# A nanobody against Cupriavidus metallidurans acylphosphatase

An aspartate in a loop near the C-terminus is the most distinctive residue of this site on the acylphosphatase from Cupriavidus metallidurans. It follows a proline, a glutamine, a leucine and a phenylalanine, so a negative charge lies beside a largely nonpolar stretch. The binder is a 124-residue nanobody (VHH). All structures and binding effects on this page are model predictions, not experimental findings.

Target sequence: MTTTTETWQLFAHGRVQGVGYRAACADRATSLGLGGWVRNRVDGRVEVLASGPRERLEALRVWMEAGPPAAQVSKVEVAQAAPQLFDRFDWLPTA

Starting nanobody: DVQLVESGGGLVHPGGSLRLSCAASGRTFSSYNMGWFRQAPGKDREFVAAISRSGRSAYYADSVQGRFTISRDNDKNSVYLQMNSLKPEDTAVYYCAALRPYYRTVLAEYYEYWGRGTQVTVSS

A model of the two together, with the target as the first chain:
């Protein structure tokens, strides 16, 4: 299978802030070999931009549906984003 | 400033292969995401492939996915494009380009250094 890099924007909704979500998400994305970032949004969502193979992005999306133990995720929205290439997955400040 | 020089172009029959090279001179090649673009006569320059600074991730245009492979060697200040299963539609001048620092996009307007190009012709 030829590896292709996609870039997805994802938003987690629910009780997703203040529960360790960003740290856990960054660890999971890093373990999947994905590049990008995670941040809190002032409206209460957690936002992710993730770049890598589709199969790895799908794995991240599935993990995000559950989140860390303290999270109560109501939904995860996914959209294709313009391609970007990263060498790492970072934790960004709240916006 | 960074200077980029492409090589490896030529004439090849459909189904053939070519390997393009892009040699960089100047400072800090490893600080740049790099890309390959191409331009056929009478057409707009189009994105072909891009590679991150470390080389750990790459992105390809749909039209070349599965046939072309971008790679880099930061010790030799070089980026490469292996082109397999070439088609007449791949005929173009191929350009190597370096992305402005701190950008991660593949959009051509954010690339600040460009080579002069190397011609690839795929024909019977």
């Amino acid at each position: 299978m030829t590896t292709t890099t996609e870039t997805w924007q994802l938003f987690a909704h629910g009780r997703v802030q203040g529960v360790g979500y960003r740290a856990a998400c960054a660890d999971r994305a890093t373990s999947l070999g994905l590049g990008g970032w995670v941040r809190n949004r002032v409206d209460g969502r957690v936002e992710v931009l993730a770049s890598g193979p589709r199969e790895r992005l799908e794995a991240l999306r599935v993990w995000m549906e559950a989140g860390p133990p303290a999270a109560q995720v109501s939904k995860v929205e996914v959209a294709q984003a313009a391609p970007q290439l990263f060498d790492r997955f970072d934790w960004l400040p709240t916006a | 400033d960074v200077q980029l020089v492409e090589s490896g172009g030529g004439l090849v029959h459909p189904g053939g292969s070519l390997r393009l090279s892009c040699a960089a001179s100047g400072r800090t090649f490893s600080s740049y995401n790099m890309g390959w673009f191409r331009q056929a006569p009478g057409k707009d320059r189009e994105f072909v492939a891009a590679i991150s600074r470390s080389g750990r991730s790459a992105y390809y245009a749909d039209s070349v996915q599965g046939r072309f492979t971008i790679s880099r060697d930061n010790d030799k200040n070089s980026v490469y494009l292996q082109m397999n299963s070439l088609k007449p539609e791949d005929t173009a001048v191929y350009y190597c380009a370096a992305l402005r620092p701190y950008y991660r996009t593949v959009l051509a307007e954010y690339y600040e250094y460009w080579g002069r190009g190397t011609q690839v012709t795929v024909s019977s």

Numbering is sequential along each chain and follows no antibody scheme. In the starting design, the binder's CDR2 residues S52, R53, S54 and R56 surround that aspartate, target D87, with hydrogen bonds, and R53 adds a salt bridge. Binder S57 hydrogen-bonds to the backbone of target F86, A58 bonds through its backbone to target T5, and Y59 rests on target P83. Framework Q65 contacts target T4, while R104 in CDR3 lies along target Q84, L85 and F86.

Each mutant is made from the current lead, meaning the best design so far, and is compared with it.

## CDR2 and CDR3 along target P83 to D87

Following Y59S and T105N, the binder's predicted affinity decreases relative to the current lead, here the starting design. Binder Y59 packs on target P83, which T105 only grazes, and the mutant cannot be placed with confidence. Replacing a ring with a small polar side chain plausibly leaves the proline uncovered, but the two substitutions cannot be judged separately.

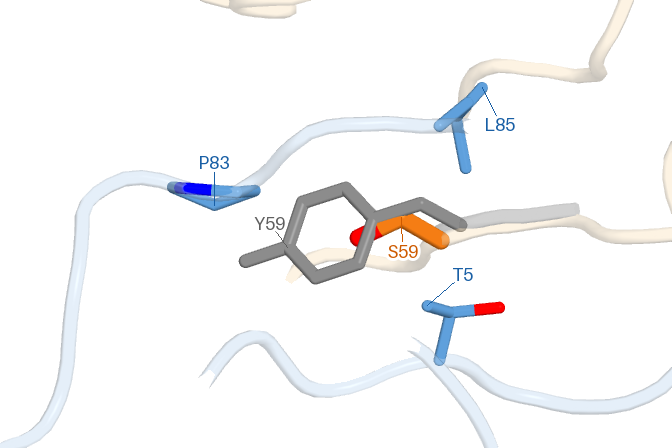
Y59S beside target T5, P83 and L85, with the old side chain in gray, the new one in orange and the target's residues in blue. In every panel, a dashed line is a polar contact in that particular model; the text counts only contacts that most of the models share.

Y102F is predicted to leave the binder about as potent as the current lead. Neither ring makes a lasting contact with the target, so the hydroxyl appears dispensable in this pose. A backbone hydrogen bond appears between binder Y60 and target T4 without a clear benefit, and Y102 stays.

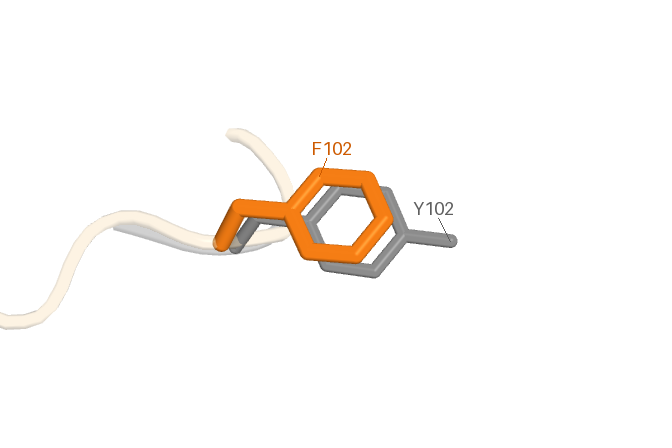
Y102F, with no target residue near enough to be drawn.

One would expect the S57E and R104Y mutant to bind more weakly than the current lead. Binder S57 bonds to the backbone of target F86, and R104 packs along Q84 to F86 while pairing its backbone with L85. The mutant has no reliable pose. A negative charge near the target's leucine and phenylalanine may be costly, or the rigid tyrosine may fit poorly.

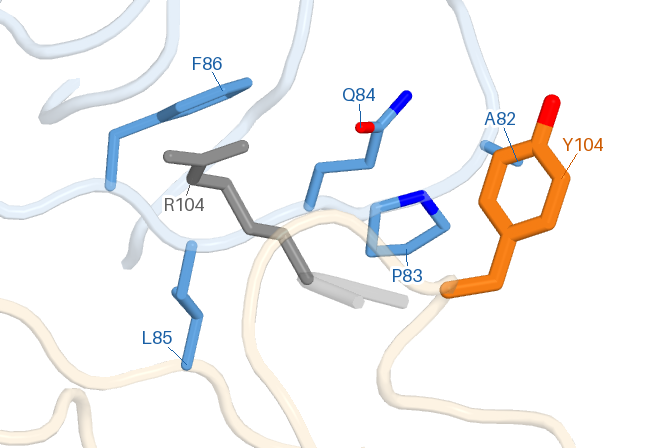
R104Y laid onto the earlier design's pose, beside target A82 through F86.

On the model's reading, Y59W is a loss for binding. The tyrosine's packing on target P83 gives way to an uncertain pose. Tryptophan is also aromatic, so the result suggests that the size and shape of the ring matter here.

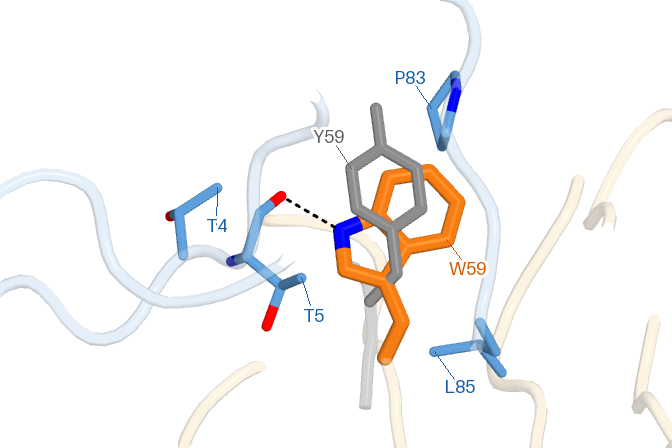
Y59W with target T4, T5, P83 and L85.

R53K with Y59Q likely makes a poorer binder than the current lead. Binder R53 holds target D87 by a salt bridge and a backbone hydrogen bond, and Y59 covers P83. Lysine keeps the charge while glutamine gives up the ring, but with no dependable pose, neither can be singled out. The starting design remains the current lead.

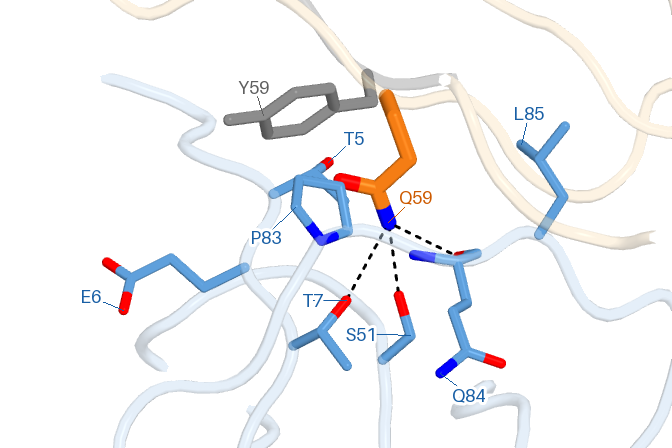
Y59Q among target residues including T5, P83 and L85.

## CDR2 and the surface around target L85

With S57M, predicted affinity increases over the current lead. The serine's hydrogen bond to the backbone of target F86 is exchanged for methionine packing on target T5, S51, L85 and F86. Binder Y60 also gains a backbone hydrogen bond to target T4. A long, flexible, nonpolar side chain seems to fill a hollow that serine leaves open, and S57M is carried forward.

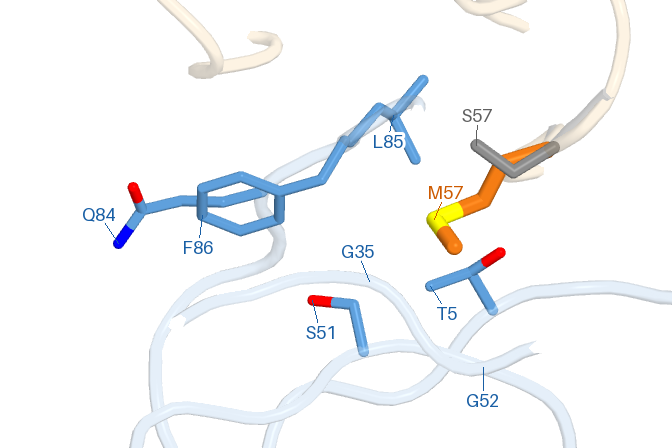
S57M with target residues including T5, S51, L85 and F86.

A50F and R53N together are predicted to make the binder far less potent than the current lead. Binder A50 only skims target L85, R53 forms the salt bridge to D87, and the mutant finds no convincing placement. A phenyl ring may not fit where a methyl sits, and asparagine cannot pair charges with the aspartate. Either could contribute, and neither is kept.

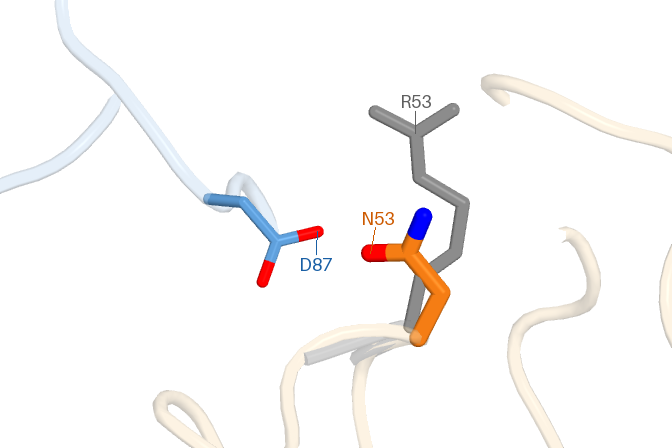
R53N laid onto the earlier design's pose, beside target D87.

The S54L and R104T mutant is expected to bind more tightly than the current lead. Binder L54 keeps the backbone hydrogen bond to target D87 and replaces the serine's side-chain bond with packing. T104 retains the backbone pairing with target L85, packs on L85 and F86, and hydrogen-bonds to Q84.

Elsewhere, binder R56 gains a backbone bond to target D87 and Y59 gains packing on T5. The R53 salt bridge is lost, as are the R56 bond to target G33 and the M57 contact with F86. The gain belongs to the pair, and it suggests that a close fit around D87 can do without the salt bridge. Both substitutions enter the current lead.

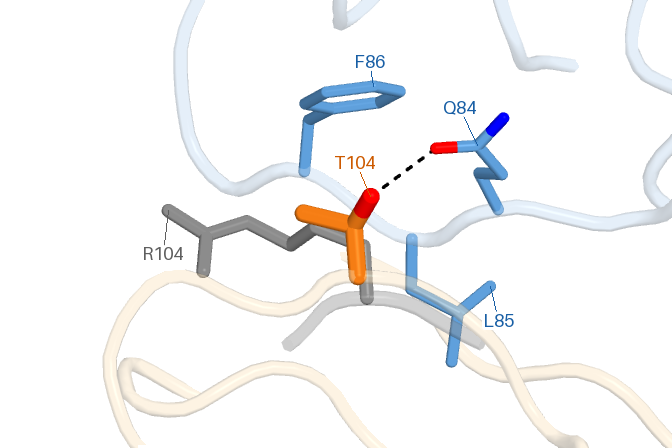
R104T with target Q84, L85 and F86.

## The patch around target T5, P83 and L85

In the model, A58V with Y59R is a large loss for binding. Binder A58 bonds to target T5 through its backbone, and Y59 now covers T5, P83 and L85. The mutant's position is unresolved. Valine could in principle keep a backbone bond, whereas arginine brings charge to a mostly nonpolar patch, but this pair alone cannot apportion the loss.

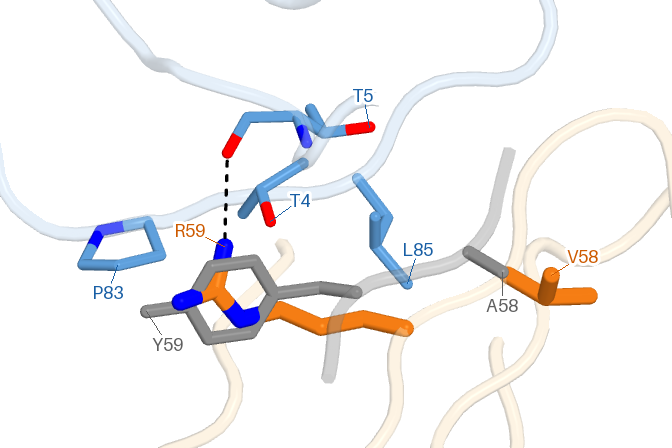
Y59R and A58V with target T4, T5, P83 and L85.

Y59H is likely a poorer binder than the current lead. Histidine still packs on target P83 and L85 but loses the tyrosine's contact with T5. The smaller, more polar ring apparently covers too little of the patch, so Y59 stays.

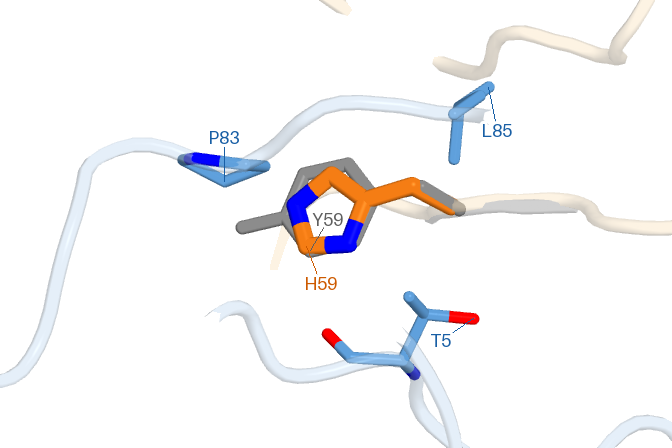
Y59H with target T5, P83 and L85.

Predicted affinity after V106I is about that of the current lead. Binder V106 just brushes target P83, and the longer isoleucine packs on it. The added contact seems too minor to matter, and V106 is retained.

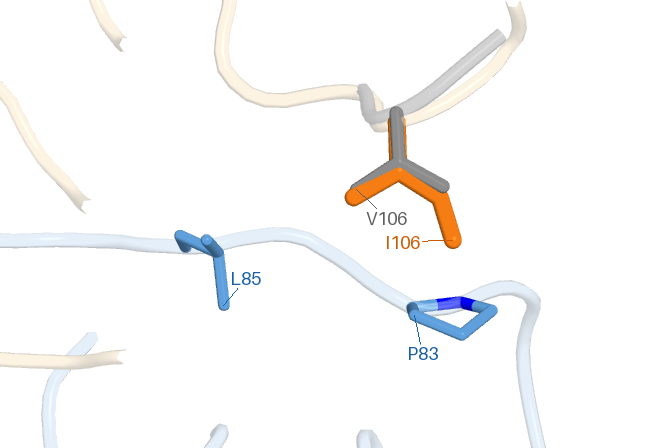
V106I with target P83 and L85.

Y59R on its own is predicted to render the binder far less potent than the current lead. Arginine packs on target P83 and L85 and trades the packing on T5 for a hydrogen bond to its backbone. The pose shifts, and binder M57 also loses contact with T5. A flexible, charged side chain appears to be a poor stand-in for the flat ring. This substitution is enough to account for the earlier result with A58V, whose own effect remains unknown.

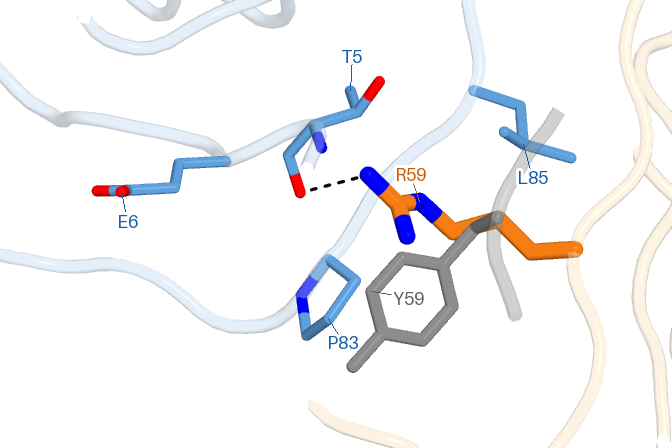
Y59R with target T5, E6, P83 and L85.

One would expect I51D to bind more weakly than the current lead. Both side chains at this binder position make only glancing contact with target L85, so the contacts do not explain the result. This position usually points into a nanobody's core, where a charge could unsettle CDR2. I51 is kept.

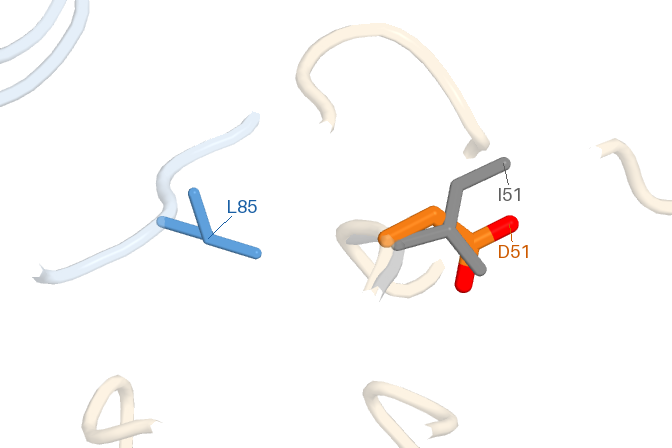
I51D with target L85.

By prediction, M57N is a large loss for binding. Binder M57 packs on target T5, S51 and L85, whereas asparagine scarcely reaches these or F86. New hydrogen bonds from binder Y60 and Q65 to target T4 do not compensate. As with serine, a short polar side chain seems to leave the hollow unfilled, and M57 stays.

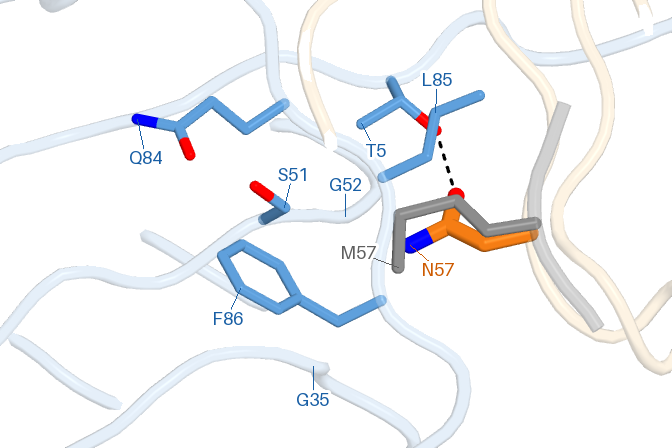
M57N with target residues including T5, S51, L85 and F86.

## CDR3 from target A82 to W37

T105V is likely a better binder than the current lead. Binder T105 hardly meets target P83, whereas valine packs on P83 and L85 and forms a backbone-to-backbone hydrogen bond with P83. The two side chains have nearly the same shape, so swapping a hydroxyl for a methyl probably suits these nonpolar neighbours.

The surrounding contacts change too. Binder Y102 now packs on target W37 and F86, and T104 on A82. T104 gives up its bonds to target Q84 and L85, and binder N33 loses its bond to the L85 backbone. T105V joins the current lead.

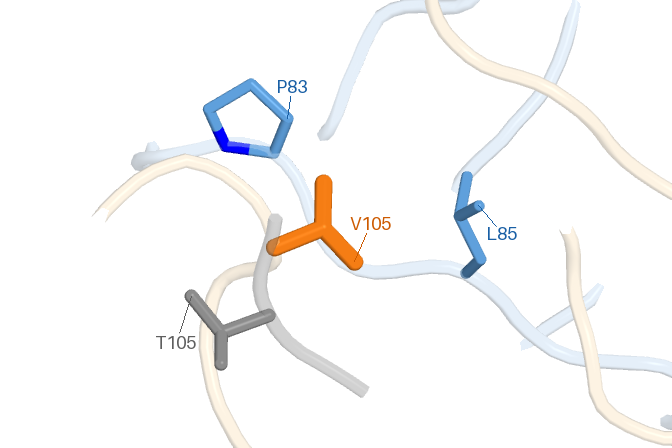
T105V with target P83 and L85.

Following L54K and Y102T, predicted affinity falls below that of the current lead. Binder K54 keeps the leucine's backbone bond and packing with target D87, without forming a salt bridge. Y102 packs on target W37, F86 and L92, while threonine only brushes Q84. The contacts point to the lost ring as the likelier cause, though the pair does not isolate it. Neither substitution is kept.

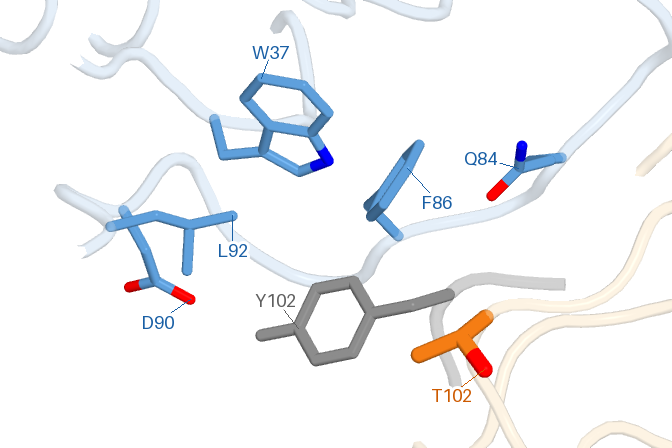
Y102T with target residues including W37, Q84, F86 and L92.

T104L is predicted to make the binder far less potent than the current lead. Binder T104 packs on target A82 and hydrogen-bonds to the P83 backbone. Leucine packs on A82 and Q84 but lacks that bond. Binder S52 and Y59 also lose their packing on target L85, and G55 loses its backbone bond to D87. A bulkier side chain without a hydroxyl may disturb the seating of both loops, so T104 stays.

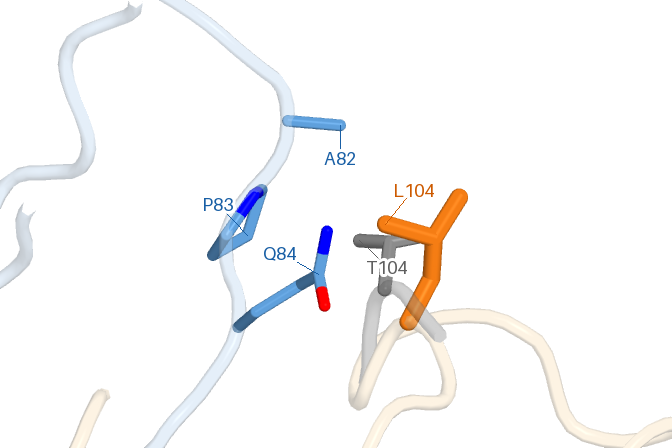
T104L with target A82, P83 and Q84.

## The whole interface

The best design overall carries S54L, S57M, R104T and T105V. It is predicted to bind far better than the starting nanobody, and its interface is modelled with confidence.

Final nanobody: DVQLVESGGGLVHPGGSLRLSCAASGRTFSSYNMGWFRQAPGKDREFVAAISRLGRMAYYADSVQGRFTISRDNDKNSVYLQMNSLKPEDTAVYYCAALRPYYTVVLAEYYEYWGRGTQVTVSS

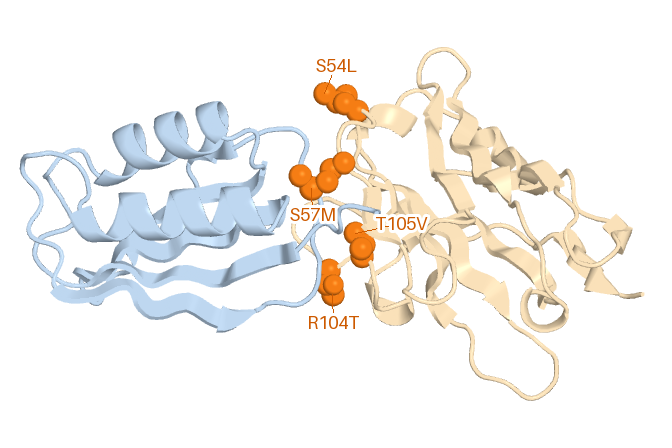
The final complex, with the target in pale blue, the binder in pale orange and the side chains that differ from the start as orange spheres.

## What the target wants from a binder

The predictions favor a CDR2 loop that cradles target D87, using the side chain of binder S52 and the backbone of residues 53 to 56. A salt bridge appears optional: the final design lacks one, and binder R53 lies near the like charge of target R88.

Beside this polar anchor, they favor nonpolar packing. Binder position 57 suits a long hydrophobic side chain such as methionine against target T5, S51 and L85. Position 59 suits tyrosine across target T5, P83 and L85, and every mutant that replaces it is predicted to bind more weakly.

In CDR3, the models favor valine at 105 against target P83 and L85, and threonine at 104, where its hydroxyl can reach the target backbone. An aromatic ring at 102 probably helps once it meets target W37, F86 and L92. Position 106 accepts valine or isoleucine.

The predictions argue against short polar side chains at binder position 57, a charge or a different ring size at 59, leucine at 104 and aspartate at 51.